# Designing a nanobody against a phosphopantetheine-binding protein

The target is a phosphopantetheine-binding protein from Xanthomonadaceae, possibly a single domain of it. The site is mostly helical, with hydrophobic side chains beside acidic ones.

Target sequence: MSEDIGTIINSFIANYAGVPAESLADPDVRLDSLNIDSLGVVELLFDIEEKYAVHIDDPLQLKDLTLQELHAMVAELIERKAAEIPPAETIASAVSAGTAPAQV

Starting nanobody: QVKLEESGGGLVQAGGSLRLSCAASGRTDSISLEGWFRQTPGKERELVAAIRLRTGRKHYADSVKGRFTISRDNAKSTVYLQMNSLKPEDTAVYYCAAGPGSTRGYYWGPGTQVTVSS

Predicted structure:
């Protein structure tokens, strides 16, 4: 699955806020500036949890986030979950840790 | 359309407990999340707790974590808020809410008063 996490999250937001997805192109838009109340924000976050099988500790904190911040938080949760399941190459990563600088 | 009715409010001394109930009727098959809000005069409503009906996933405001518990009885279409270790600052009108309620937002109950005396 190669689609943009941000695009998927924005489709959930557009649905709950009742706006077209095109209106969410500005990554600095804040969730609390949209027509989506606290219950809708919690519902949005639960949809994200179920879509990506991640856990978000405090749904209410999302109200203070921009779209960019929300997308980054979800991407980190997905990446952290993947790191908890060691792939065969991750088990071997100690061999390369001292010679290959990890770039992010 | 969904109708929500709260019950269980009242007067209680600080440190005491109350259990609020929110019974849902009507087209409840579209409800995915139910929650409790509270409001004091002159302030905005604040979310207290919510429960995802399909999964049982719960959320609590920081001010009530460890003291309040939300739960649901699916057979009765009823959501409960167990409020323990009550403080005077918990005094408010408590509203039940359910959503999504179609394209126009959420359904709300009429509210029930909770008063915690010191």
């Amino acid at each position: 699955m190669s689609e943009d996490i941000g695009t998927i999250i924005n489709s959930f937001i557009a649905n709950y806020a009742g706006v077209p997805a095109e209106s969410l192109a500005d990554p600095d838009v804040r969730l609390d500036s949209l027509n989506i109340d606290s219950l809708g924000v919690v519902e949005l976050l639960f949809d994200i949890e179920e879509k990506y099988a991640v856990h978000i500790d405090d749904p209410l904190q999302l109200k203070d986030l921009t779209l960019q911040e929300l997308h980054a938080m979800v991407a980190e949760l997905i990446e952290r979950k993947a790191a908890e399941i060691p792939p065969a190459e991750t088990i071997a990563s100690a061999v390369s840790a001292g010679t290959a600088p990890a770039q992010v | 359309q969904v109708k929500l009715e709260e019950s269980g409010g009242g007067l209680v001394q600080a440190g005491g407990s109350l259990r609020l109930s929110c019974a849902a009727s009507g087209r409840t098959d579209s409800i995915s999340l139910e929650g409790w809000f509270r409001q004091t005069p002159g302030k905005e409503r604040e979310l207290v707790a919510a429960i995802r009906l399909r999964t049982g996933r719960k959320h609590y405001a920081d001010s009530v974590k460890g003291r309040f518990t939300i739960s649901r009885d699916n057979a009765k279409s009823t959501v409960y808020l167990q409020m323990n270790s009550l403080k005077p600052e918990d005094t408010a009108v408590y509203y039940c809410a359910a959503g999504p309620g179609s394209t126009r937002g959420y359904y709300w109950g009429p509210g029930t008063q909770v008063t915690v005396s010191s």

All structures and binding changes here are computational predictions, not measurements. Numbering is sequential along each chain, rather than by an antibody scheme. Changed residues belong to the binder, whose variable loops are CDR1, CDR2 and CDR3; the residues they touch belong to the target.

## Step 1: L33F + E34T + G35P + R52Q

Problem: In CDR1, Leu33 packs against target Leu39, Val42, Glu43 and Phe46, Glu34 has no stable partner, and Gly35 grazes Leu39. CDR2's Arg52 touches Phe46 and forms salt bridges with Asp47 and Glu50. How do these changes affect the bound state?

Solution: It is predicted to be destabilised. Phe33 keeps the same partners and Pro35 meets Leu39, but Gln52 trades the salt bridges for a hydrogen bond to Glu50. The lost charge may contribute.

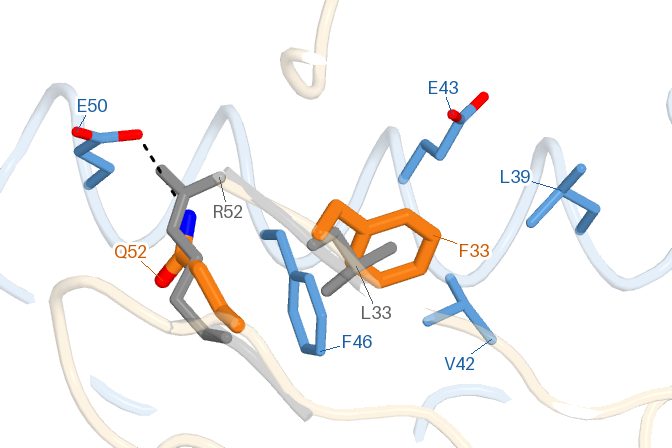
L33F + R52Q near target Leu39, Glu43, Phe46 and Glu50, with old side chains gray, new ones orange and target residues blue. The close-ups each come from a single predicted structure, whose polar contacts are dashed; only those that persist from model to model count as bonds in the text.

## Step 2: L33A + H59V + G101R + R104Y

Problem: Leu33 sits as before, CDR2's His59 touches target Val42 and Pro59, and CDR3's Gly101 and Arg104 lack steady contacts. Does this variant retain less affinity than the start?

Solution: No, it is predicted to hold more, and all four changes carry forward. Ala33 touches only Glu43 and Phe46, Val59 adds Phe46, and Arg101 brushes Asn15. Valine plausibly suits this hydrophobic patch, though its effect is not isolated.

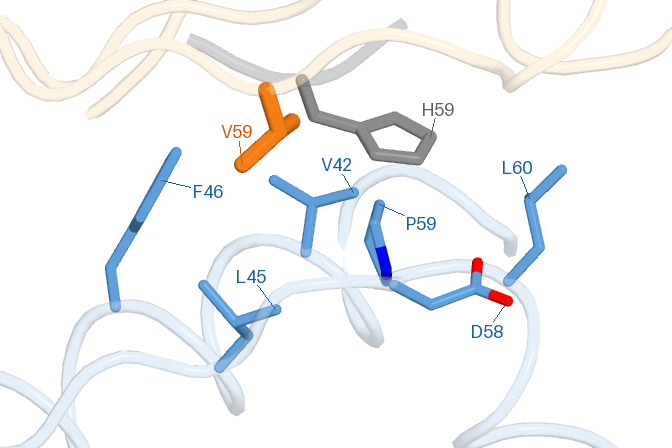
H59V near target Val42, Phe46 and Pro59.

## Step 3: R52K + V59H + G99N

Problem: Arg52 now pairs with target Glu43, Asp47 and Glu50. Val59 covers Val42, Phe46 and Pro59, while CDR3's Gly99 skims Leu39 and Glu43. Would these changes raise or lower binding?

Solution: They are expected to lower it sharply. His59 keeps valine's partners and Asn99 hydrogen-bonds to Glu43. Lys52 gains a hydrogen bond to Tyr16 but loses Glu50, a possible part of the cost.

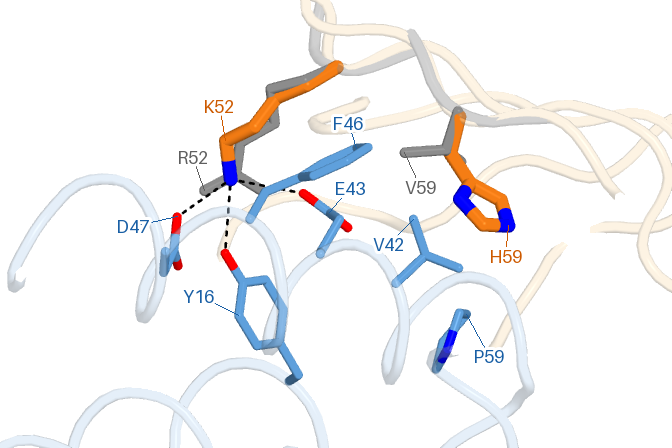
R52K + V59H near target Tyr16, Glu43, Phe46 and Asp47.

## Step 4: G99L

Problem: Gly99 only skims target Leu39 and Glu43. Should leucine here worry us?

Solution: Yes, binding is predicted to worsen. Leu99 packs against both, while binder Thr55 slips off Glu50. Perhaps this loop accommodates the bulk poorly.

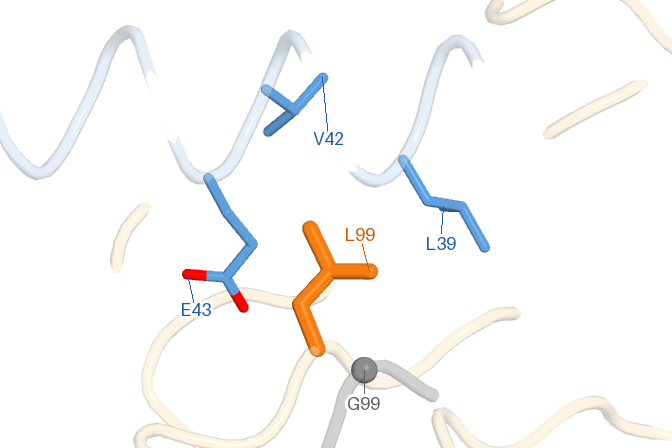
G99L near target Leu39, Val42 and Glu43.

## Step 5: T55R

Problem: CDR2's Thr55 rests against target Glu50. What does arginine do to the bound state?

Solution: It destabilises the modelled complex. Arg55 hardly reaches Glu50 and forms no salt bridge, suggesting that a positive charge needs the right geometry to help.

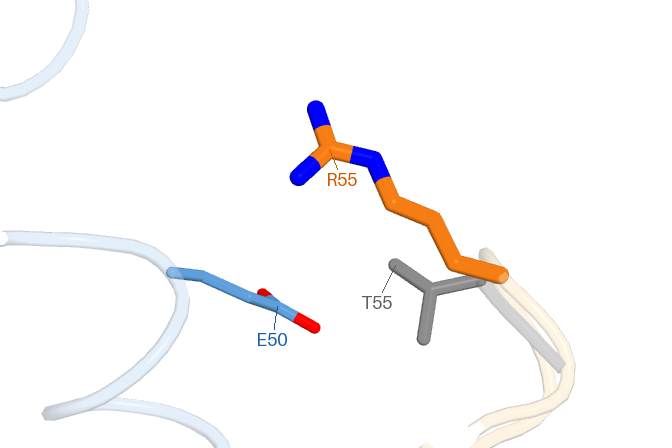
T55R near target Glu50.

## Step 6: V59D + A98L + G99R + P100G

Problem: Val59 covers the target's hydrophobic patch, while CDR3's Ala98, Gly99 and Pro100 lightly touch Leu39 or Glu43. Does this variant retain less affinity than the best design so far?

Solution: Yes, far less is predicted, and no reliable bound arrangement emerges. Burying aspartate against hydrophobic residues could be costly, as could reshaping CDR3.

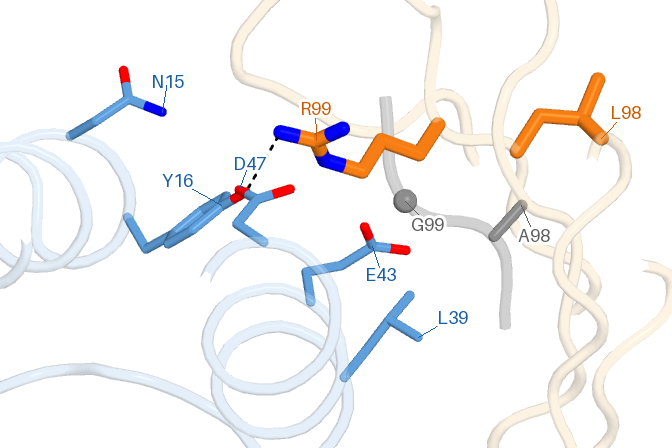
G99R + A98L with target Tyr16, Leu39, Glu43 and Asp47.

## Step 7: K58S

Problem: CDR2's Lys58 has no lasting target contact. Would serine raise or lower binding?

Solution: It is predicted to raise it, and K58S carries forward. Ser58 has no partner either. In the binder framework, Leu47 replaces Phe37 against target Ser38, but the contacts do not explain the gain.

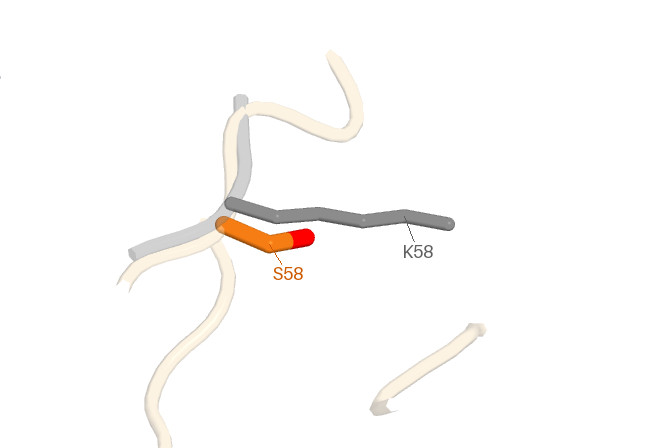
K58S, with no target residue close enough to draw.

## Step 8: R57Q + A97L + R101Y + Y106L

Problem: CDR2's Arg57 touches target Phe46, pairs with Glu49 and hydrogen-bonds to Ile56's backbone. In CDR3, Ala97 grazes Leu39 and Arg101 bonds to the backbone of Tyr16 and Asn35. Tyr106 packs against Asp37 and Leu39, hydrogen-bonding to Glu43 and Gly40's backbone. Is there cause for concern?

Solution: Yes, predicted binding falls steeply, and the model cannot place the binder with confidence. Removing several polar anchors together is a likely cause.

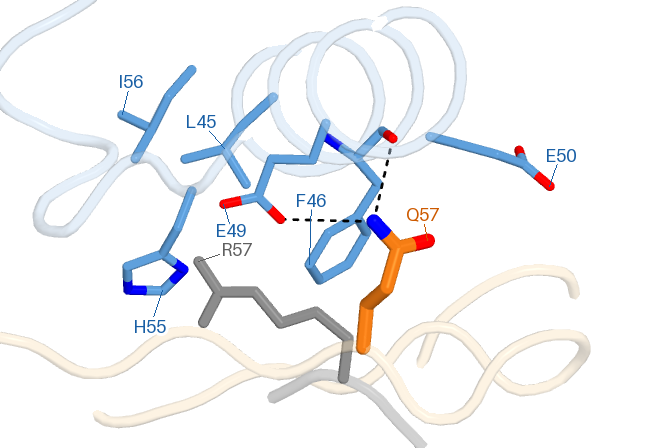
R57Q with target Phe46, Glu49 and Ile56.

## Step 9: G99L

Problem: With Ser58 in the binder, Gly99 brushes only target Glu43. How does leucine affect the bound state now?

Solution: It is again predicted to destabilise it. Leu99 reaches Tyr16, Leu39 and Glu43, while binder Tyr106 loses its hydrogen bond to Glu43. Extra packing alone appears insufficient.

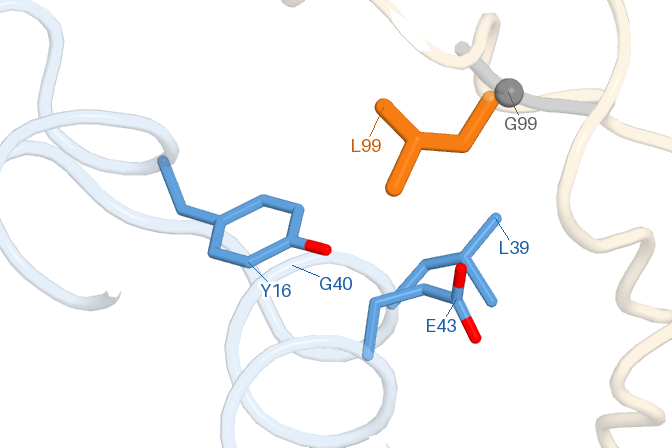
G99L near target Tyr16, Leu39 and Glu43.

## Step 10: T55S + G99L + S102R

Problem: Thr55, Gly99 and CDR3's Ser102 lightly touch target Glu50, Glu43 and Asn15, respectively. Does this variant retain less affinity?

Solution: Yes, much less in the model. Leu99 packs against Leu39 and Glu43, while Ser55 and Arg102 find no steady partners. Such small contact losses do not explain so large a drop.

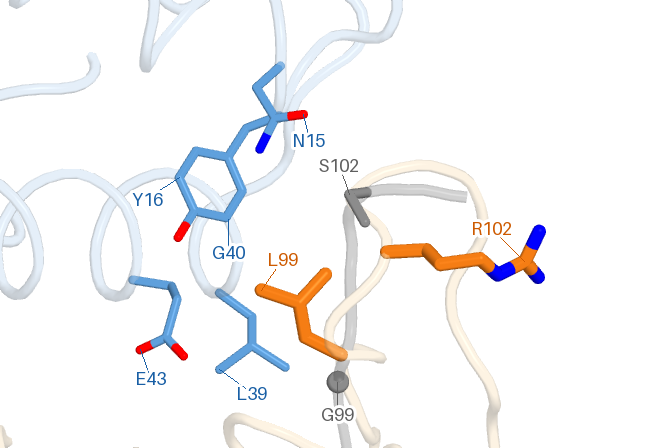
G99L + S102R with target Asn15, Tyr16, Leu39 and Glu43.

## Step 11: D29F

Problem: CDR1's Asp29 makes no steady target contact. Would phenylalanine raise or lower binding?

Solution: Neither; predicted binding stays about the same, and the change is not kept. Phe29 also finds no partner, so it probably lies outside the interface.

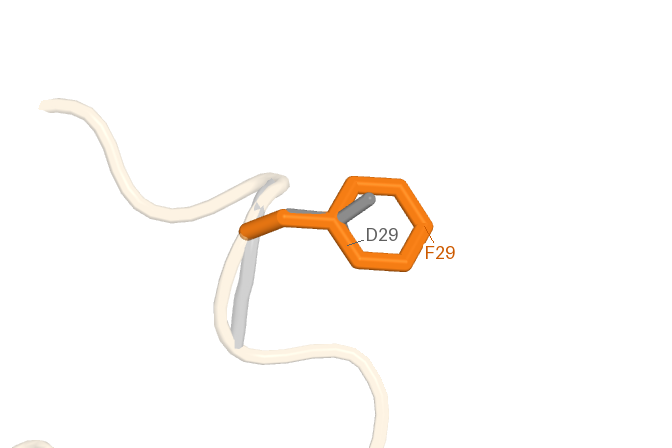
D29F, with no target residue close enough to draw.

## Step 12: R57V

Problem: Arg57 engages target Phe46, Glu49 and Ile56's backbone. Should we be uneasy about valine?

Solution: Yes, binding is predicted to worsen greatly. Val57 keeps Phe46 but loses both polar links, and binder Tyr106 loses its hydrogen bonds too. Arginine's long, charged side chain apparently helps hold the whole interface in place.

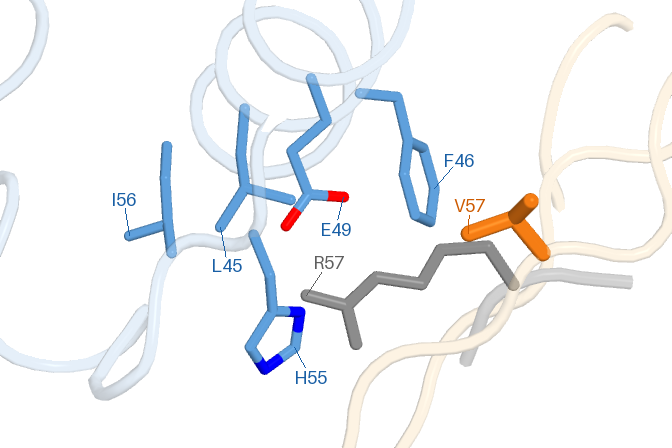
R57V near target Phe46, Glu49 and Ile56.

## Step 13: R54L + R57I + V59W + Y106V

Problem: CDR2's Arg54 pairs with target Glu50, Arg57 with Glu49. Val59 covers the hydrophobic patch, and Tyr106 bonds to Gly40 and Glu43. What happens to the bound state?

Solution: It is strongly destabilised in the prediction. Trp59 adds Leu60, but Leu54 loses contact, Ile57 keeps only Phe46, and Val106 merely grazes Asp37 and Leu39. Hydrophobic bulk seems a poor substitute for the polar links.

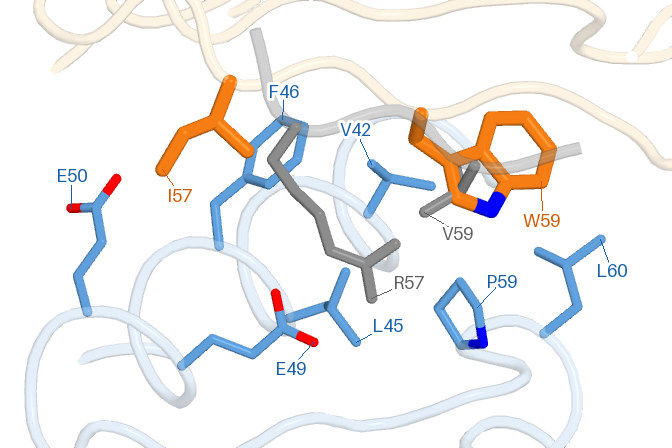
V59W + R57I near target Val42, Phe46, Glu49 and Leu60.

## Step 14: R52K

Problem: Arg52 lies against target Phe46 and bridges Asp47 and Glu50. Does the lysine variant retain less affinity?

Solution: Yes, it is predicted to retain less. Lys52 keeps Phe46 and Glu50 but loses Asp47. As in step 3, lysine reaches fewer carboxylates, probably because its single amino group cannot match arginine's broad guanidinium.

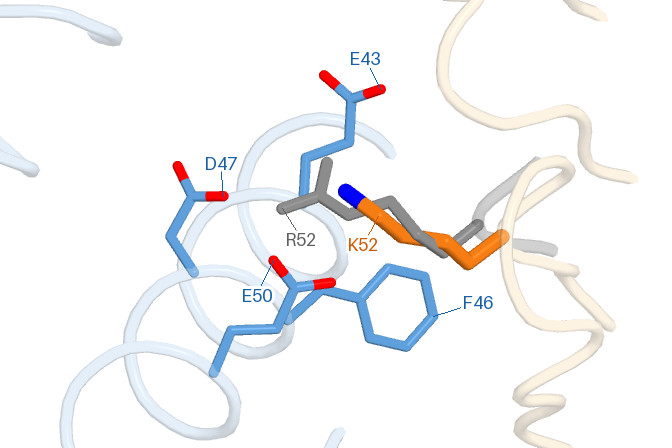
R52K near target Phe46, Asp47 and Glu50.

## Step 15: G99L + P100D + G105E

Problem: In CDR3, Gly99 brushes target Glu43, while Pro100 and Gly105 have no steady partners. Would these changes raise or lower binding?

Solution: They are expected to raise it, and all three carry forward. Leu99 packs against Tyr16, Leu39 and Glu43, and binder Tyr106 lets go of Glu43, just as in step 9. Neither Asp100 nor Glu105 makes steady contact, so the contacts leave the reversal unexplained. One or both may help the loop accommodate leucine.

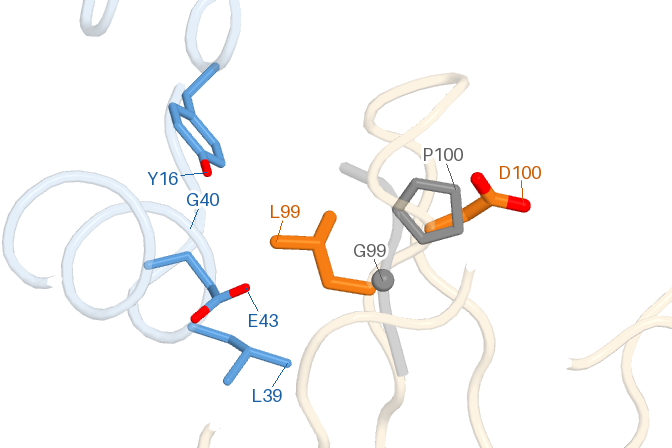
G99L + P100D with target Tyr16, Leu39 and Glu43.

## Step 16: R52E + R57Q + A98L + Y106L

Problem: Arg52 pairs with target Glu43, Asp47 and Glu50, and Arg57 with Glu49. Ala98 grazes Leu39, while Tyr106 touches Asp37 and bonds to Gly40's backbone. Is concern warranted?

Solution: Yes, predicted binding drops sharply. Glu52 sits near like-charged Glu43, Gln57 keeps only Phe46, and Leu106 loses the hydrogen bond. Repulsion probably compounds the lost salt bridges.

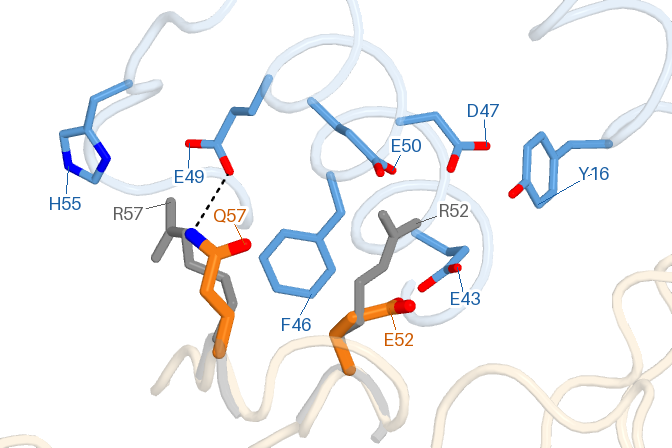
R52E + R57Q near target Glu43, Phe46, Asp47 and Glu49.

## Step 17: E34M + T55I + Y104K + Y106R

Problem: Glu34 and Thr55 skim target Leu39 and Glu50, respectively. Tyr104 now packs against Asn15 and Tyr16, and Tyr106 against Asp37 and Gly40. How does the bound state respond?

Solution: The model predicts severe destabilisation. Arg106 gains a salt bridge to Asp37 but loses Gly40, Lys104 keeps only Tyr16, and binder Leu99 slips off Tyr16. The tyrosine rings may fit here better than flexible charged chains.

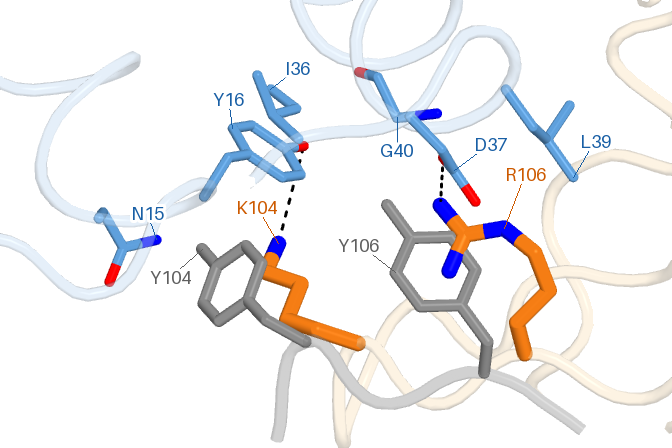
Y106R + Y104K near target Asn15, Tyr16, Asp37 and Gly40.

## Step 18: R54S + V59H + L99N + Y106I

Problem: Arg54 pairs with target Glu50, and Val59 covers Val42, Phe46, Pro59 and Leu60. Leu99 touches Tyr16, Leu39 and Glu43, while Tyr106 holds Asp37 and Gly40. Does this variant retain less affinity?

Solution: Yes, far less is predicted. Ser54 loses Glu50, His59 loses Phe46 and Leu60, and Ile106 loses Gly40. Asn99 hydrogen-bonds to Glu43 but leaves Tyr16. The cost is probably shared.

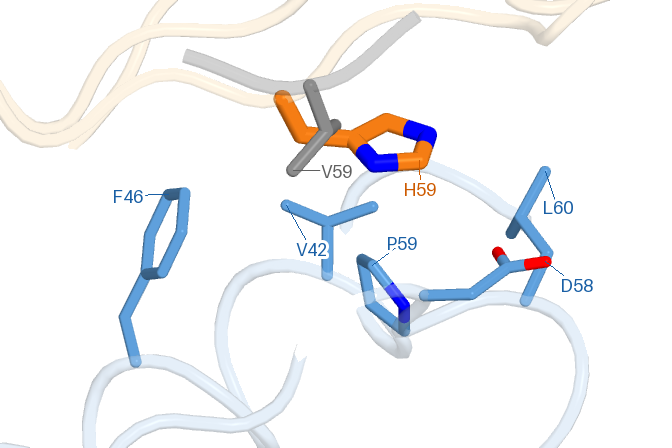
V59H near target Val42, Phe46, Pro59 and Leu60.

## The resulting design

The best design overall comes from step 15 and carries L33A + K58S + H59V + G99L + P100D + G101R + R104Y + G105E. It is predicted to bind far better than the start, with a confidently modelled interface.

Final sequence: QVKLEESGGGLVQAGGSLRLSCAASGRTDSISAEGWFRQTPGKERELVAAIRLRTGRSVYADSVKGRFTISRDNAKSTVYLQMNSLKPEDTAVYYCAALDRSTYEYYWGPGTQVTVSS

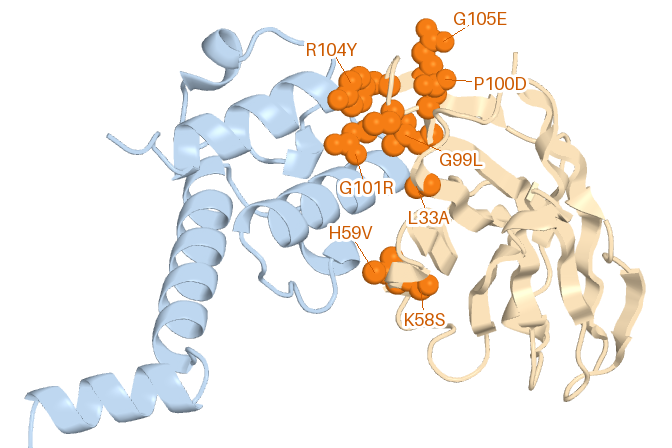
The final complex, with the target pale blue, the binder pale orange and side chains that differ from the start as orange spheres.

## What this target wants

The predictions favor arginines facing the target's acidic helix. Binder Arg52 spans Glu43, Asp47 and Glu50, while Arg57 links Glu49 to Ile56's backbone, and both lie against Phe46. Single changes support each directly. Binder Arg54 and Arg101 add salt bridges to Glu50 and Asp47, though neither is tested alone.

Around these, the favored design uses compact, nonpolar Val59 against target Val42, Phe46, Pro59 and Leu60. It places Tyr104 against target Asn15 and Tyr16, and Tyr106 against Asp37 and Gly40. These preferences are less certain because they come from combined changes. Binder Leu99, against target Tyr16, Leu39 and Glu43, is favored only in the variant that also carries Asp100 and Glu105.

The predictions argue against shortening, neutralising or reversing the arginines at binder positions 52 and 57, and against adding one at 55. Every variant replacing Tyr106 also fares poorly. More contact does not guarantee better predicted binding, and positions that never touch the target, such as binder Ser58, can still matter.